User: A phenylalanine sits among leucines, alanines and arginines on a mostly helical surface of the bacterial ribonuclease VapC, the target of this 63-residue minibinder.

Target sequence: MRAIDTNVVVRFLTGDDPVQAQASRAVIAAGDIFIATTVLLETEWVLRSGYGFEASRIGAAMRALAGLAGVTVEEPMVLARALDWHEAGMDFADALHLSKTTGCEVFLTFDRRLAKAAEALAPIKVESP

Starting binder: SLTEFTIELIAMLINGLPPDDGFEKWVKENEDLIEELANNTDDPFKKASYEMFLEVFEEAKKR

Predicted starting complex, target first:
């Protein structure tokens, strides 16, 4: 498998640099692609903070990317849960962090907004330290 | 191919672009296949993509 970095993903999704977008599309279309969870985390941040895209569009694009033939994501079920919670309104980084803790008894945080969102959406217990 | 049109779907979704005539024609010609794939895949990401093809097509029919 061939791993791609955040910039390859961003160029593929946005098309904002025509030359790099064409190269990125050719690489991804050839298949045998691996995308790490940390790359997907950074991609969401870049698209939201750097490009100003709406959360629903970012989430839909990431689901479709993860479903492409010839693309393998590092932790598909972690990602699927995180995208579900993100679609329901949870910050994507928080959703990924929480989704990766399925084997843990509790998630400890000072973030009251995250704790409130998790109470409504996630099965894991969320508490203040 | 399905892969090529999925790549076009991704670009349309992130950039907020309407579907072109080629996309609509392809979805119409393959609607039964896309529905079968959506109903029979265990991959939640592929399932979501197939359902989205159908949603974009249904919205295009309202135009």
């Amino acid at each position: 498998m061939r791993a791609i970095d955040t910039n390859v993903v961003v160029r593929f999704l946005t098309g904002d640099d025509p030359v790099q977008a064409q190269a990125s599309r050719a690489v991804i279309a050839a298949g045998d692609i691996f995308i790490a969870t940390t790359v997907l985390l950074e991609t969401e941040w870049v698209l939201r903070s750097g490009y100003g895209f709406e959360a629903s569009r970012i989430g839909a694009a990431m689901r479709a990317l993860a479903g492409l033939a010839g693309v393998t994501v590092e932790e598909p079920m972690v990602l699927a849960r995180a995208l579900d919670w993100h679609e329901a309104g949870m910050d994507f980084a928080d959703a990924l962090h929480l989704s990766k803790t399925t084997g843990c008894e509790v998630f400890l945080t000072f973030d009251r907004r995250l704790a409130k969102a998790a109470e409504a959406l996630a099965p894991i217990k969320v508490e203040s330290p | 191919s399905l892969t090529e049109f999925t790549i076009e779907l991704i670009a349309m979704l992130i950039n907020g672009l309407p579907p072109d005539d080629g996309f609509e024609k392809w979805v119409k010609e393959n609607e039964d296949l896309i529905e079968e794939l959506a109903n029979n895949t265990d991959d939640p990401f592929k399932k979501a993509s197939y359902e989205m093809f159908l949603e974009v097509f249904e919205e295009a029919k309202k135009r």

How do they meet?

Advisor: On the binder's first helix, T6, I7 and I10 cover the region around target F12 and L68, binder L13 rests on target A60, and binder I14 reaches target F53, R57, I58 and A61. On its third helix, F45 lies among target R63, A66, P76, L79 and A80, with K46 against target G67. All structures and binding changes here are computed predictions, not laboratory measurements.

User: The first trial is A11I, on the first helix. What happens?

Advisor: It brings a large predicted gain and becomes the current lead. Alanine only grazes target L13 and R25, whereas isoleucine rests against R25. Binder I14 also gains contact with target L13, and binder N15 hydrogen bonds to that residue's backbone. The larger side chain may help seat this whole stretch of helix.

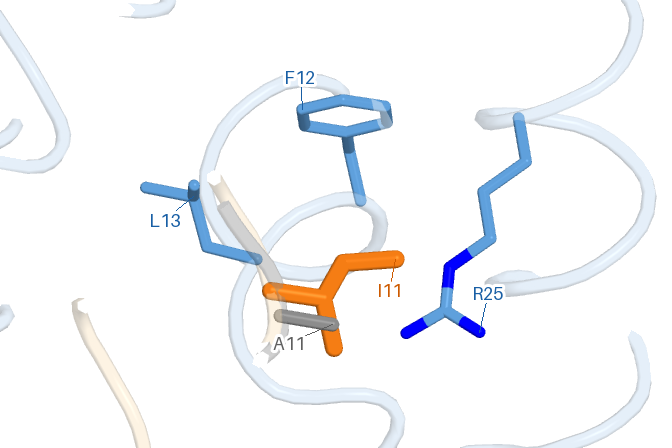
A11I beside target F12, L13 and R25, with the old side chain gray, the new one orange and target residues blue. The close-ups each come from a single predicted structure, whose polar contacts are dashed; a bond that most other predictions lack is treated as absent in the text.

User: What about S49A, on the third helix?

Advisor: Predicted binding is essentially unchanged, so serine stays. Alanine sits more snugly against target A64, but binder K46 loses a hydrogen bond to the backbone of target G67. The two effects may cancel.

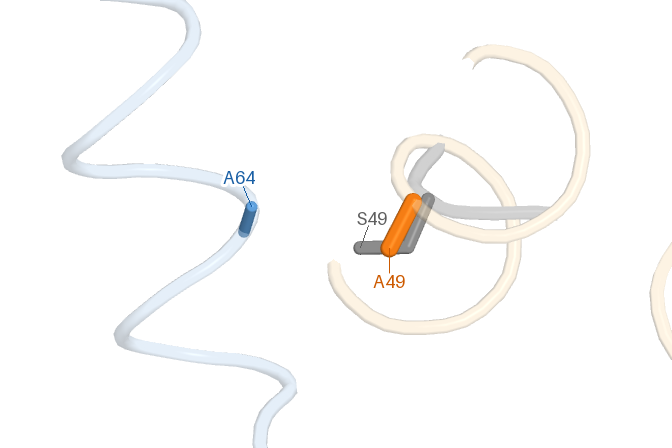
S49A beside target A64.

User: And F45I, on the same helix?

Advisor: This mutation is predicted to weaken binding greatly and is dropped. The phenylalanine ring spans the target from R63 and A66 to P76, L79 and A80, while the isoleucine variant cannot be placed reliably. A shorter, branched side chain probably cannot bridge that space.

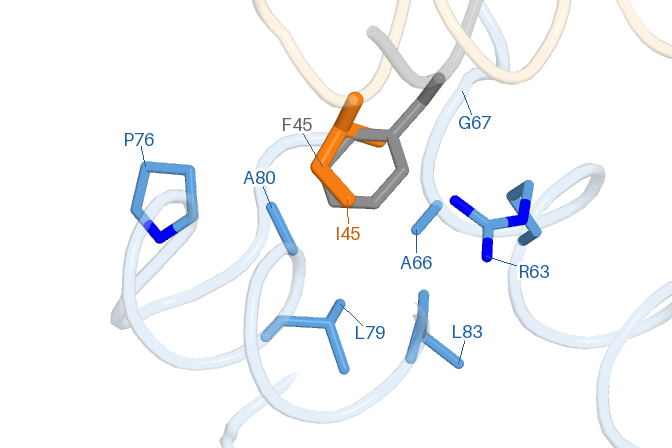
F45I among target R63, A66, P76, L79 and A80.

User: How does I7Y fare on the first helix?

Advisor: It makes a much poorer predicted binder than the current lead. Tyrosine keeps target F12 but trades A29 and L68 for R25. Binder I14 and N15 also lose their contacts with target L13, and binder I10 shifts from target L65 toward L13, suggesting that the bulky ring displaces the helix.

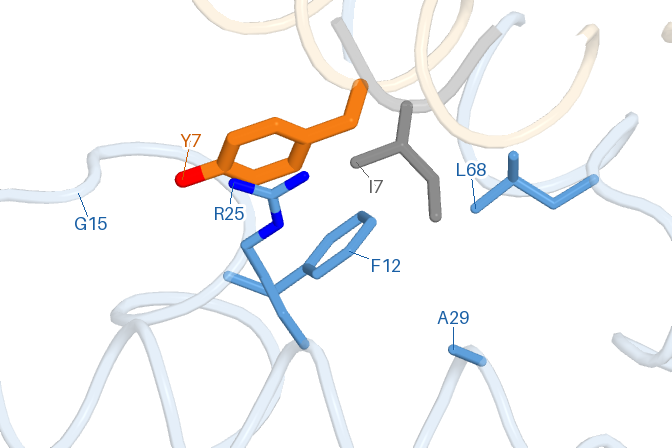
I7Y with target F12, R25, A29 and L68.

User: What does I10E do, one turn along?

Advisor: The result is a large predicted loss. Isoleucine nestles among target F12, A64, L65 and L68, and with glutamate no dependable arrangement emerges. Burying a carboxylate among nonpolar side chains is likely costly, since nothing replaces the water it sheds.

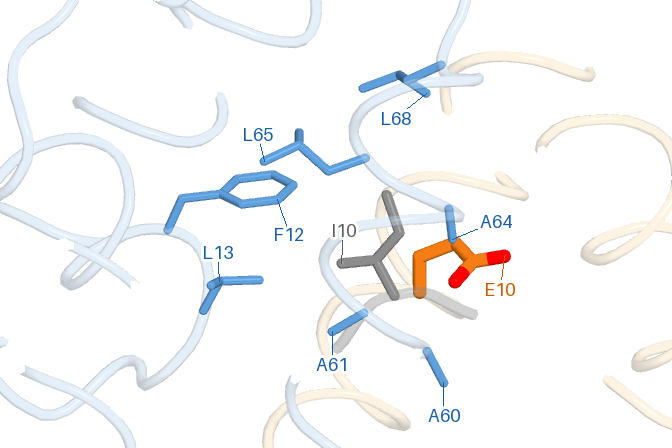
I10E laid onto the earlier design's pose, among target F12, A64, L65 and L68.

User: And K46L, on the third helix?

Advisor: Predicted binding weakens sharply, so lysine stays. Leucine still touches target G67, but its side chain cannot donate lysine's hydrogen bond to that backbone. Binder I10 loses target L65, and binder A48 loses target R63. A new hydrogen bond from binder S49 to the backbone of target A64 apparently does not compensate.

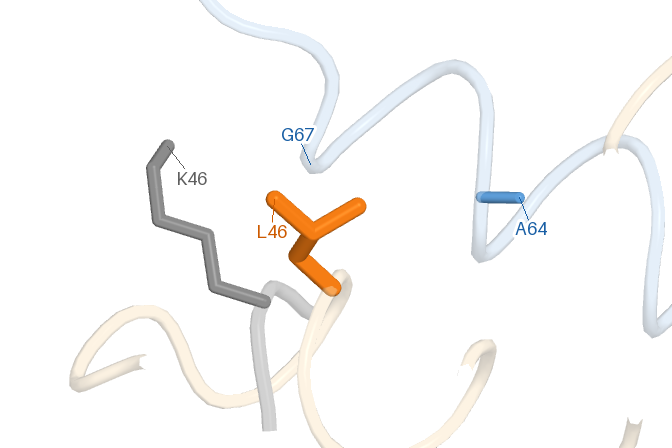
K46L near target A64 and G67.

User: What comes of L13Y, on the binder's first helix?

Advisor: There is no clear predicted change, and leucine is kept. Tyrosine retains target A60 and adds contact with R57, including a hydrogen bond from the binder's backbone. Other contacts form nearby, but binder I10 loses target F12 and L65, and binder I14 loses target I58. It looks like an even exchange.

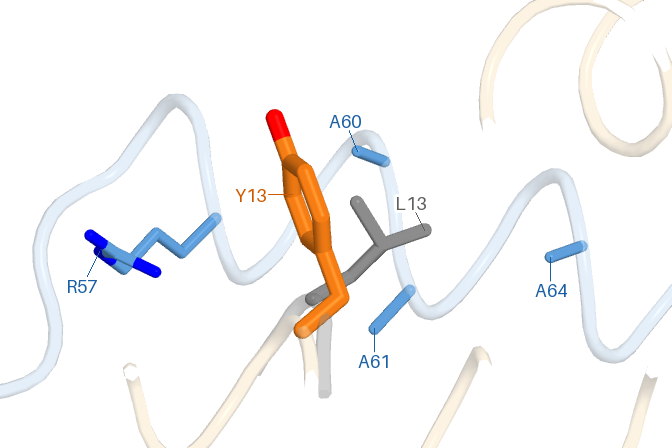
Binder L13Y with target R57, A60, A61 and A64.

User: How about F45Q?

Advisor: Glutamine gives a large predicted loss. The ring's contacts around target A66 and L79 give way to an uncertain placement of the binder. A flexible, polar amide is presumably a poor substitute for a broad nonpolar face.

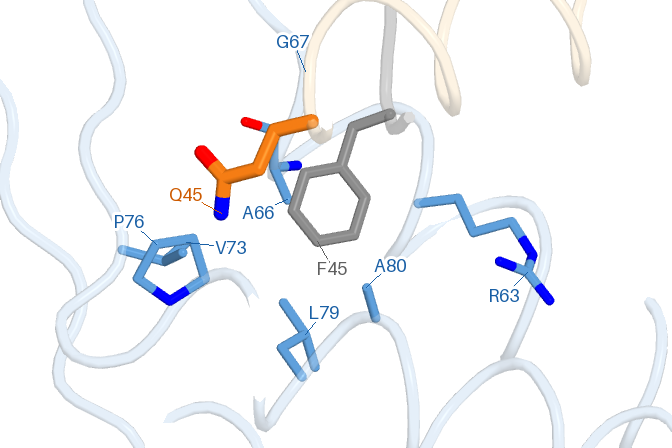
F45Q among target R63, A66, P76, L79 and A80.

User: What happens with I10W?

Advisor: It is predicted to weaken binding severely. Isoleucine fits between target F12 and L65, but the tryptophan variant has no trustworthy bound structure. Tryptophan is largely nonpolar too, so its bulk is the likely problem.

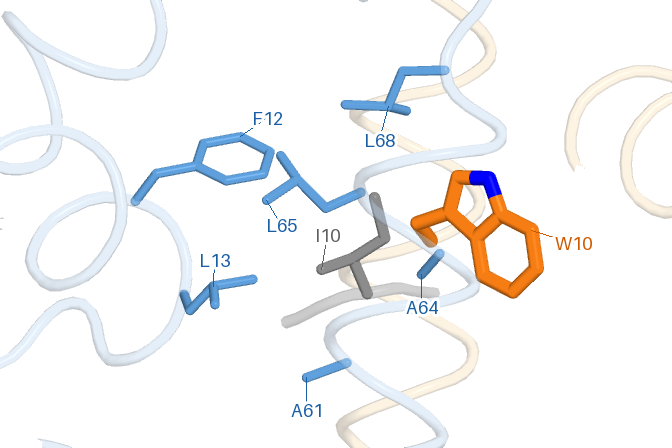
I10W with target F12, A64, L65 and L68.

User: And K46Y?

Advisor: This variant is a far poorer predicted binder. Lysine's contact and hydrogen bond with target G67 are replaced by a complex too uncertain to interpret. Taken with leucine, this suggests that the position suits a slender chain tipped with a hydrogen bond donor.

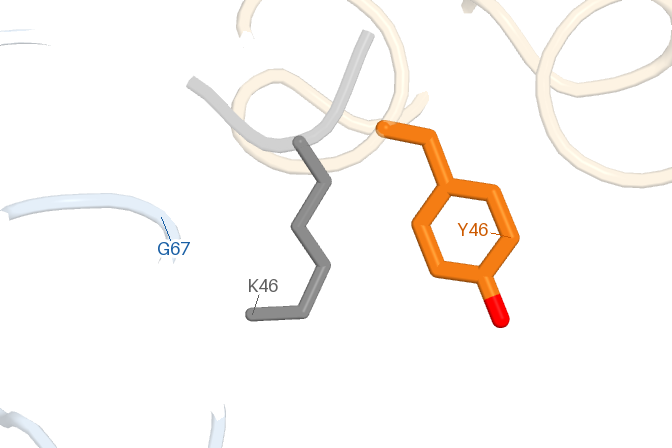
K46Y laid onto the earlier design's pose, beside target G67.

User: What does T3K do, near the start of the first helix?

Advisor: It is predicted to strengthen binding and joins A11I in the current lead. Threonine only brushes target L68 and A69. Lysine lies against target A29 and A69 and hydrogen bonds to both backbones. Its length probably lets the amino group reach carbonyl oxygens that threonine cannot.

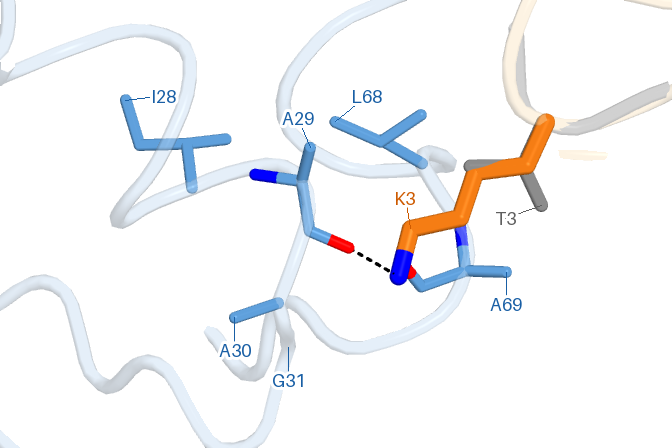
T3K with target A29, L68 and A69.

User: How does I11K compare with that lead?

Advisor: It is a predicted loss. Isoleucine's packing against target R25 is replaced by a positive charge near the positive arginine, which probably repels it. Binder I14 and N15 also let go of target L13, and binder I10 loses target L68.

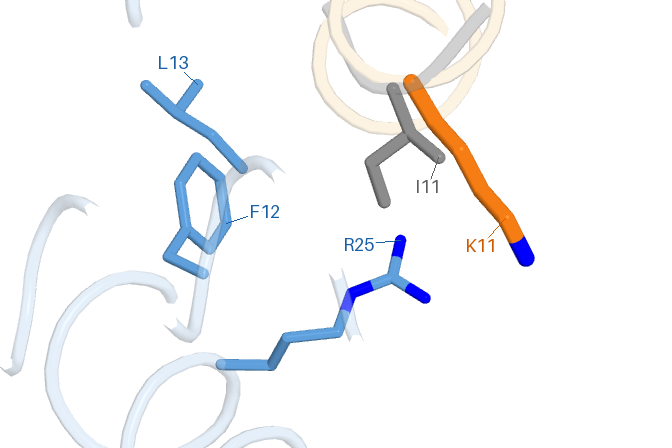
I11K beside target F12, L13 and R25.

User: What about F45L?

Advisor: Predicted binding falls steeply. Leucine still meets target A66, P76, L79 and A80 but misses R63. Despite new contacts from binder P44 and M52, the hydrogen bonds from binder K3 to target A69 and binder K46 to target G67 disappear. With isoleucine and glutamine also disfavored, the ring's size and shape seem to matter beyond its nonpolar character.

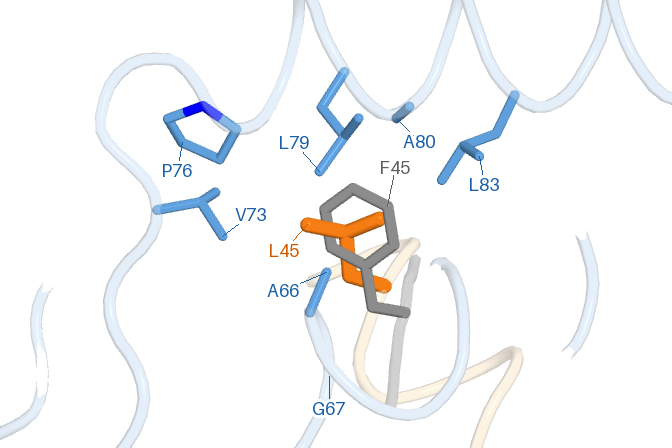
F45L among target A66, P76, L79 and A80.

User: And I11M?

Advisor: Methionine makes a poorer predicted binder. It only skims target F12 and R25, where isoleucine rests firmly on R25, and binder A48 loses target R63. Compared with alanine, lysine and methionine, isoleucine may offer the most useful mix of bulk and rigidity.

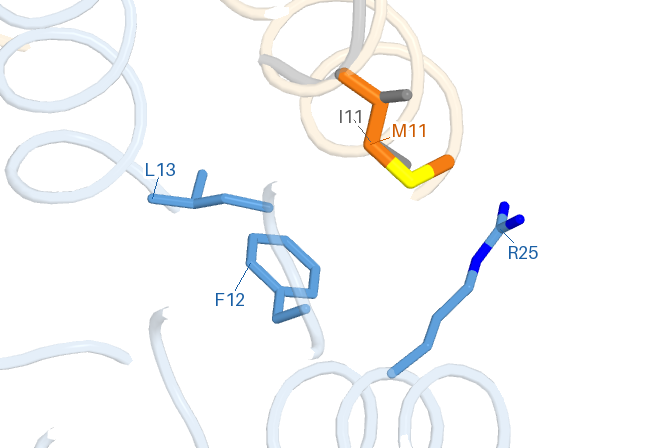
I11M beside target F12, L13 and R25.

User: How does I14W fare, farther along the first helix?

Advisor: A large predicted loss follows. Isoleucine is surrounded by target L13, F53, R57, I58 and A61, and the tryptophan variant finds no convincing placement. That recess is probably too tight for a double ring.

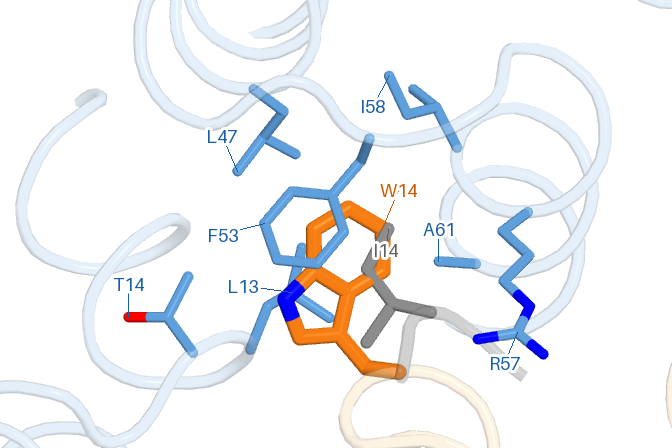
I14W among target L13, F53, R57, I58 and A61.

User: What comes of I10F?

Advisor: Phenylalanine makes a much poorer predicted binder, so isoleucine stays. The current lead holds that side chain among target F12, A64, L65 and L68, but the variant's position on the target is unclear. Together with glutamate and tryptophan, this suggests a pocket suited to something both nonpolar and compact, where even a single ring is too much.

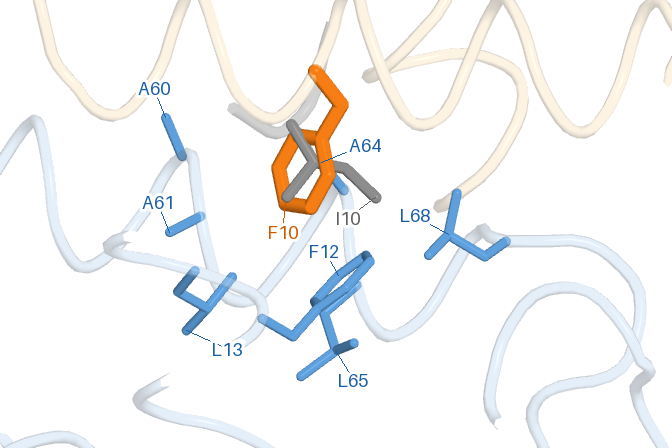
I10F among target F12, A64, L65 and L68.

User: What about N15V, also on the first helix?

Advisor: This mutation is predicted to weaken binding greatly. Asparagine hydrogen bonds to the backbone of target L13, whereas valine has no polar side chain group and makes only glancing contact with target L13, T14 and R57. The missing bond is the likely cause.

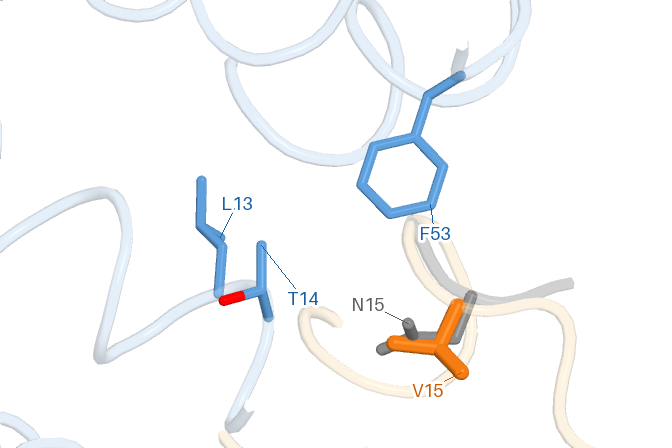
N15V near target L13, T14 and F53.

User: What does binder L13Y do now that T3K is present?

Advisor: Predicted binding again stays about level, and leucine remains. Tyrosine touches target R57 as well as A60, this time without the hydrogen bond. Binder I10 trades target F12 and L68 for A61, and binder I14 trades target I58 for L47, so the packing seems mostly to be redistributed.

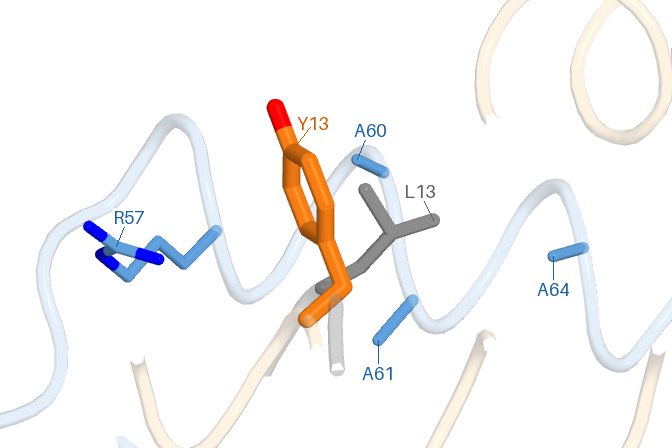
Binder L13Y beside target R57, A60, A61 and A64.

User: And M52I, on the third helix?

Advisor: It gives a predicted gain and is carried into the current lead. Neither methionine nor isoleucine touches the target consistently, and the only new contact is between binder F45 and target G67. An indirect effect on the helix is possible, but the contacts do not really explain the result.

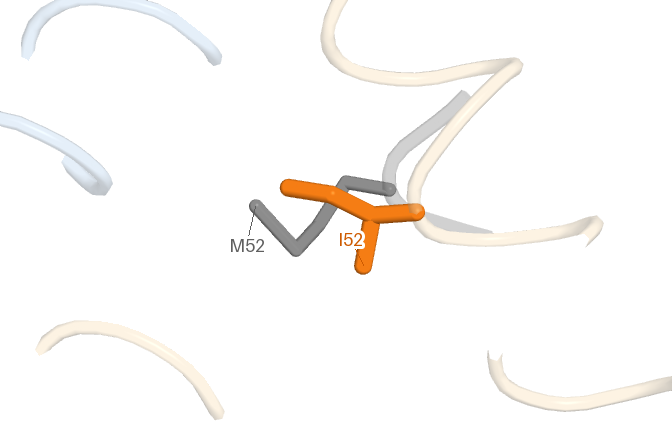
M52I, with no target residue close enough to be drawn.

User: Which design comes out best overall?

Advisor: The one combining T3K, A11I and M52I, which is a far better predicted binder than the start and has a confidently modelled interface.

Final binder: SLKEFTIELIIMLINGLPPDDGFEKWVKENEDLIEELANNTDDPFKKASYEIFLEVFEEAKKR

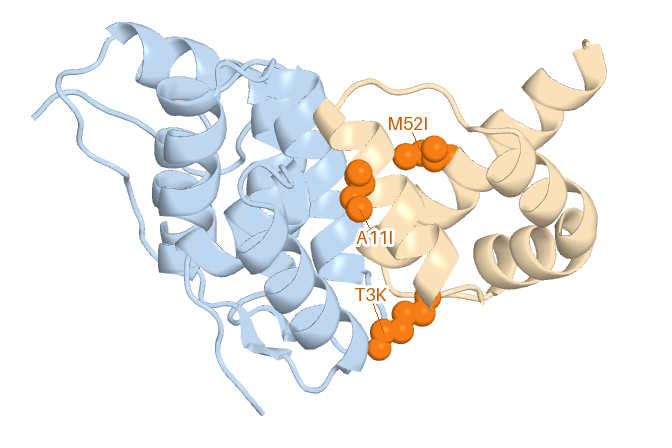
The whole final complex, with the target pale blue, the binder pale orange and side chains that differ from the start as orange spheres.

User: What does this target want from a binder?

Advisor: The predictions favor compact, branched nonpolar side chains on the binder's first helix: I7 and I10 around target F12 and L68, I11 against target R25, and I14 beside target F53 and I58. On the third helix, they favor the aromatic F45 between target R63 and L79, and isoleucine over methionine at position 52, for unclear reasons.

Around that core, they favor side chains that donate hydrogen bonds to the target's backbone: binder K3 to A29, N15 to L13 and K46 to G67. Binder positions 13 and 49 tolerate tyrosine and alanine respectively, without predicted benefit.

They disfavor large rings at binder positions 7, 10 and 14, a buried charge at 10, a positive charge beside target R25, smaller replacements for binder F45, and mutations that give up the hydrogen bonds of binder N15 or K46.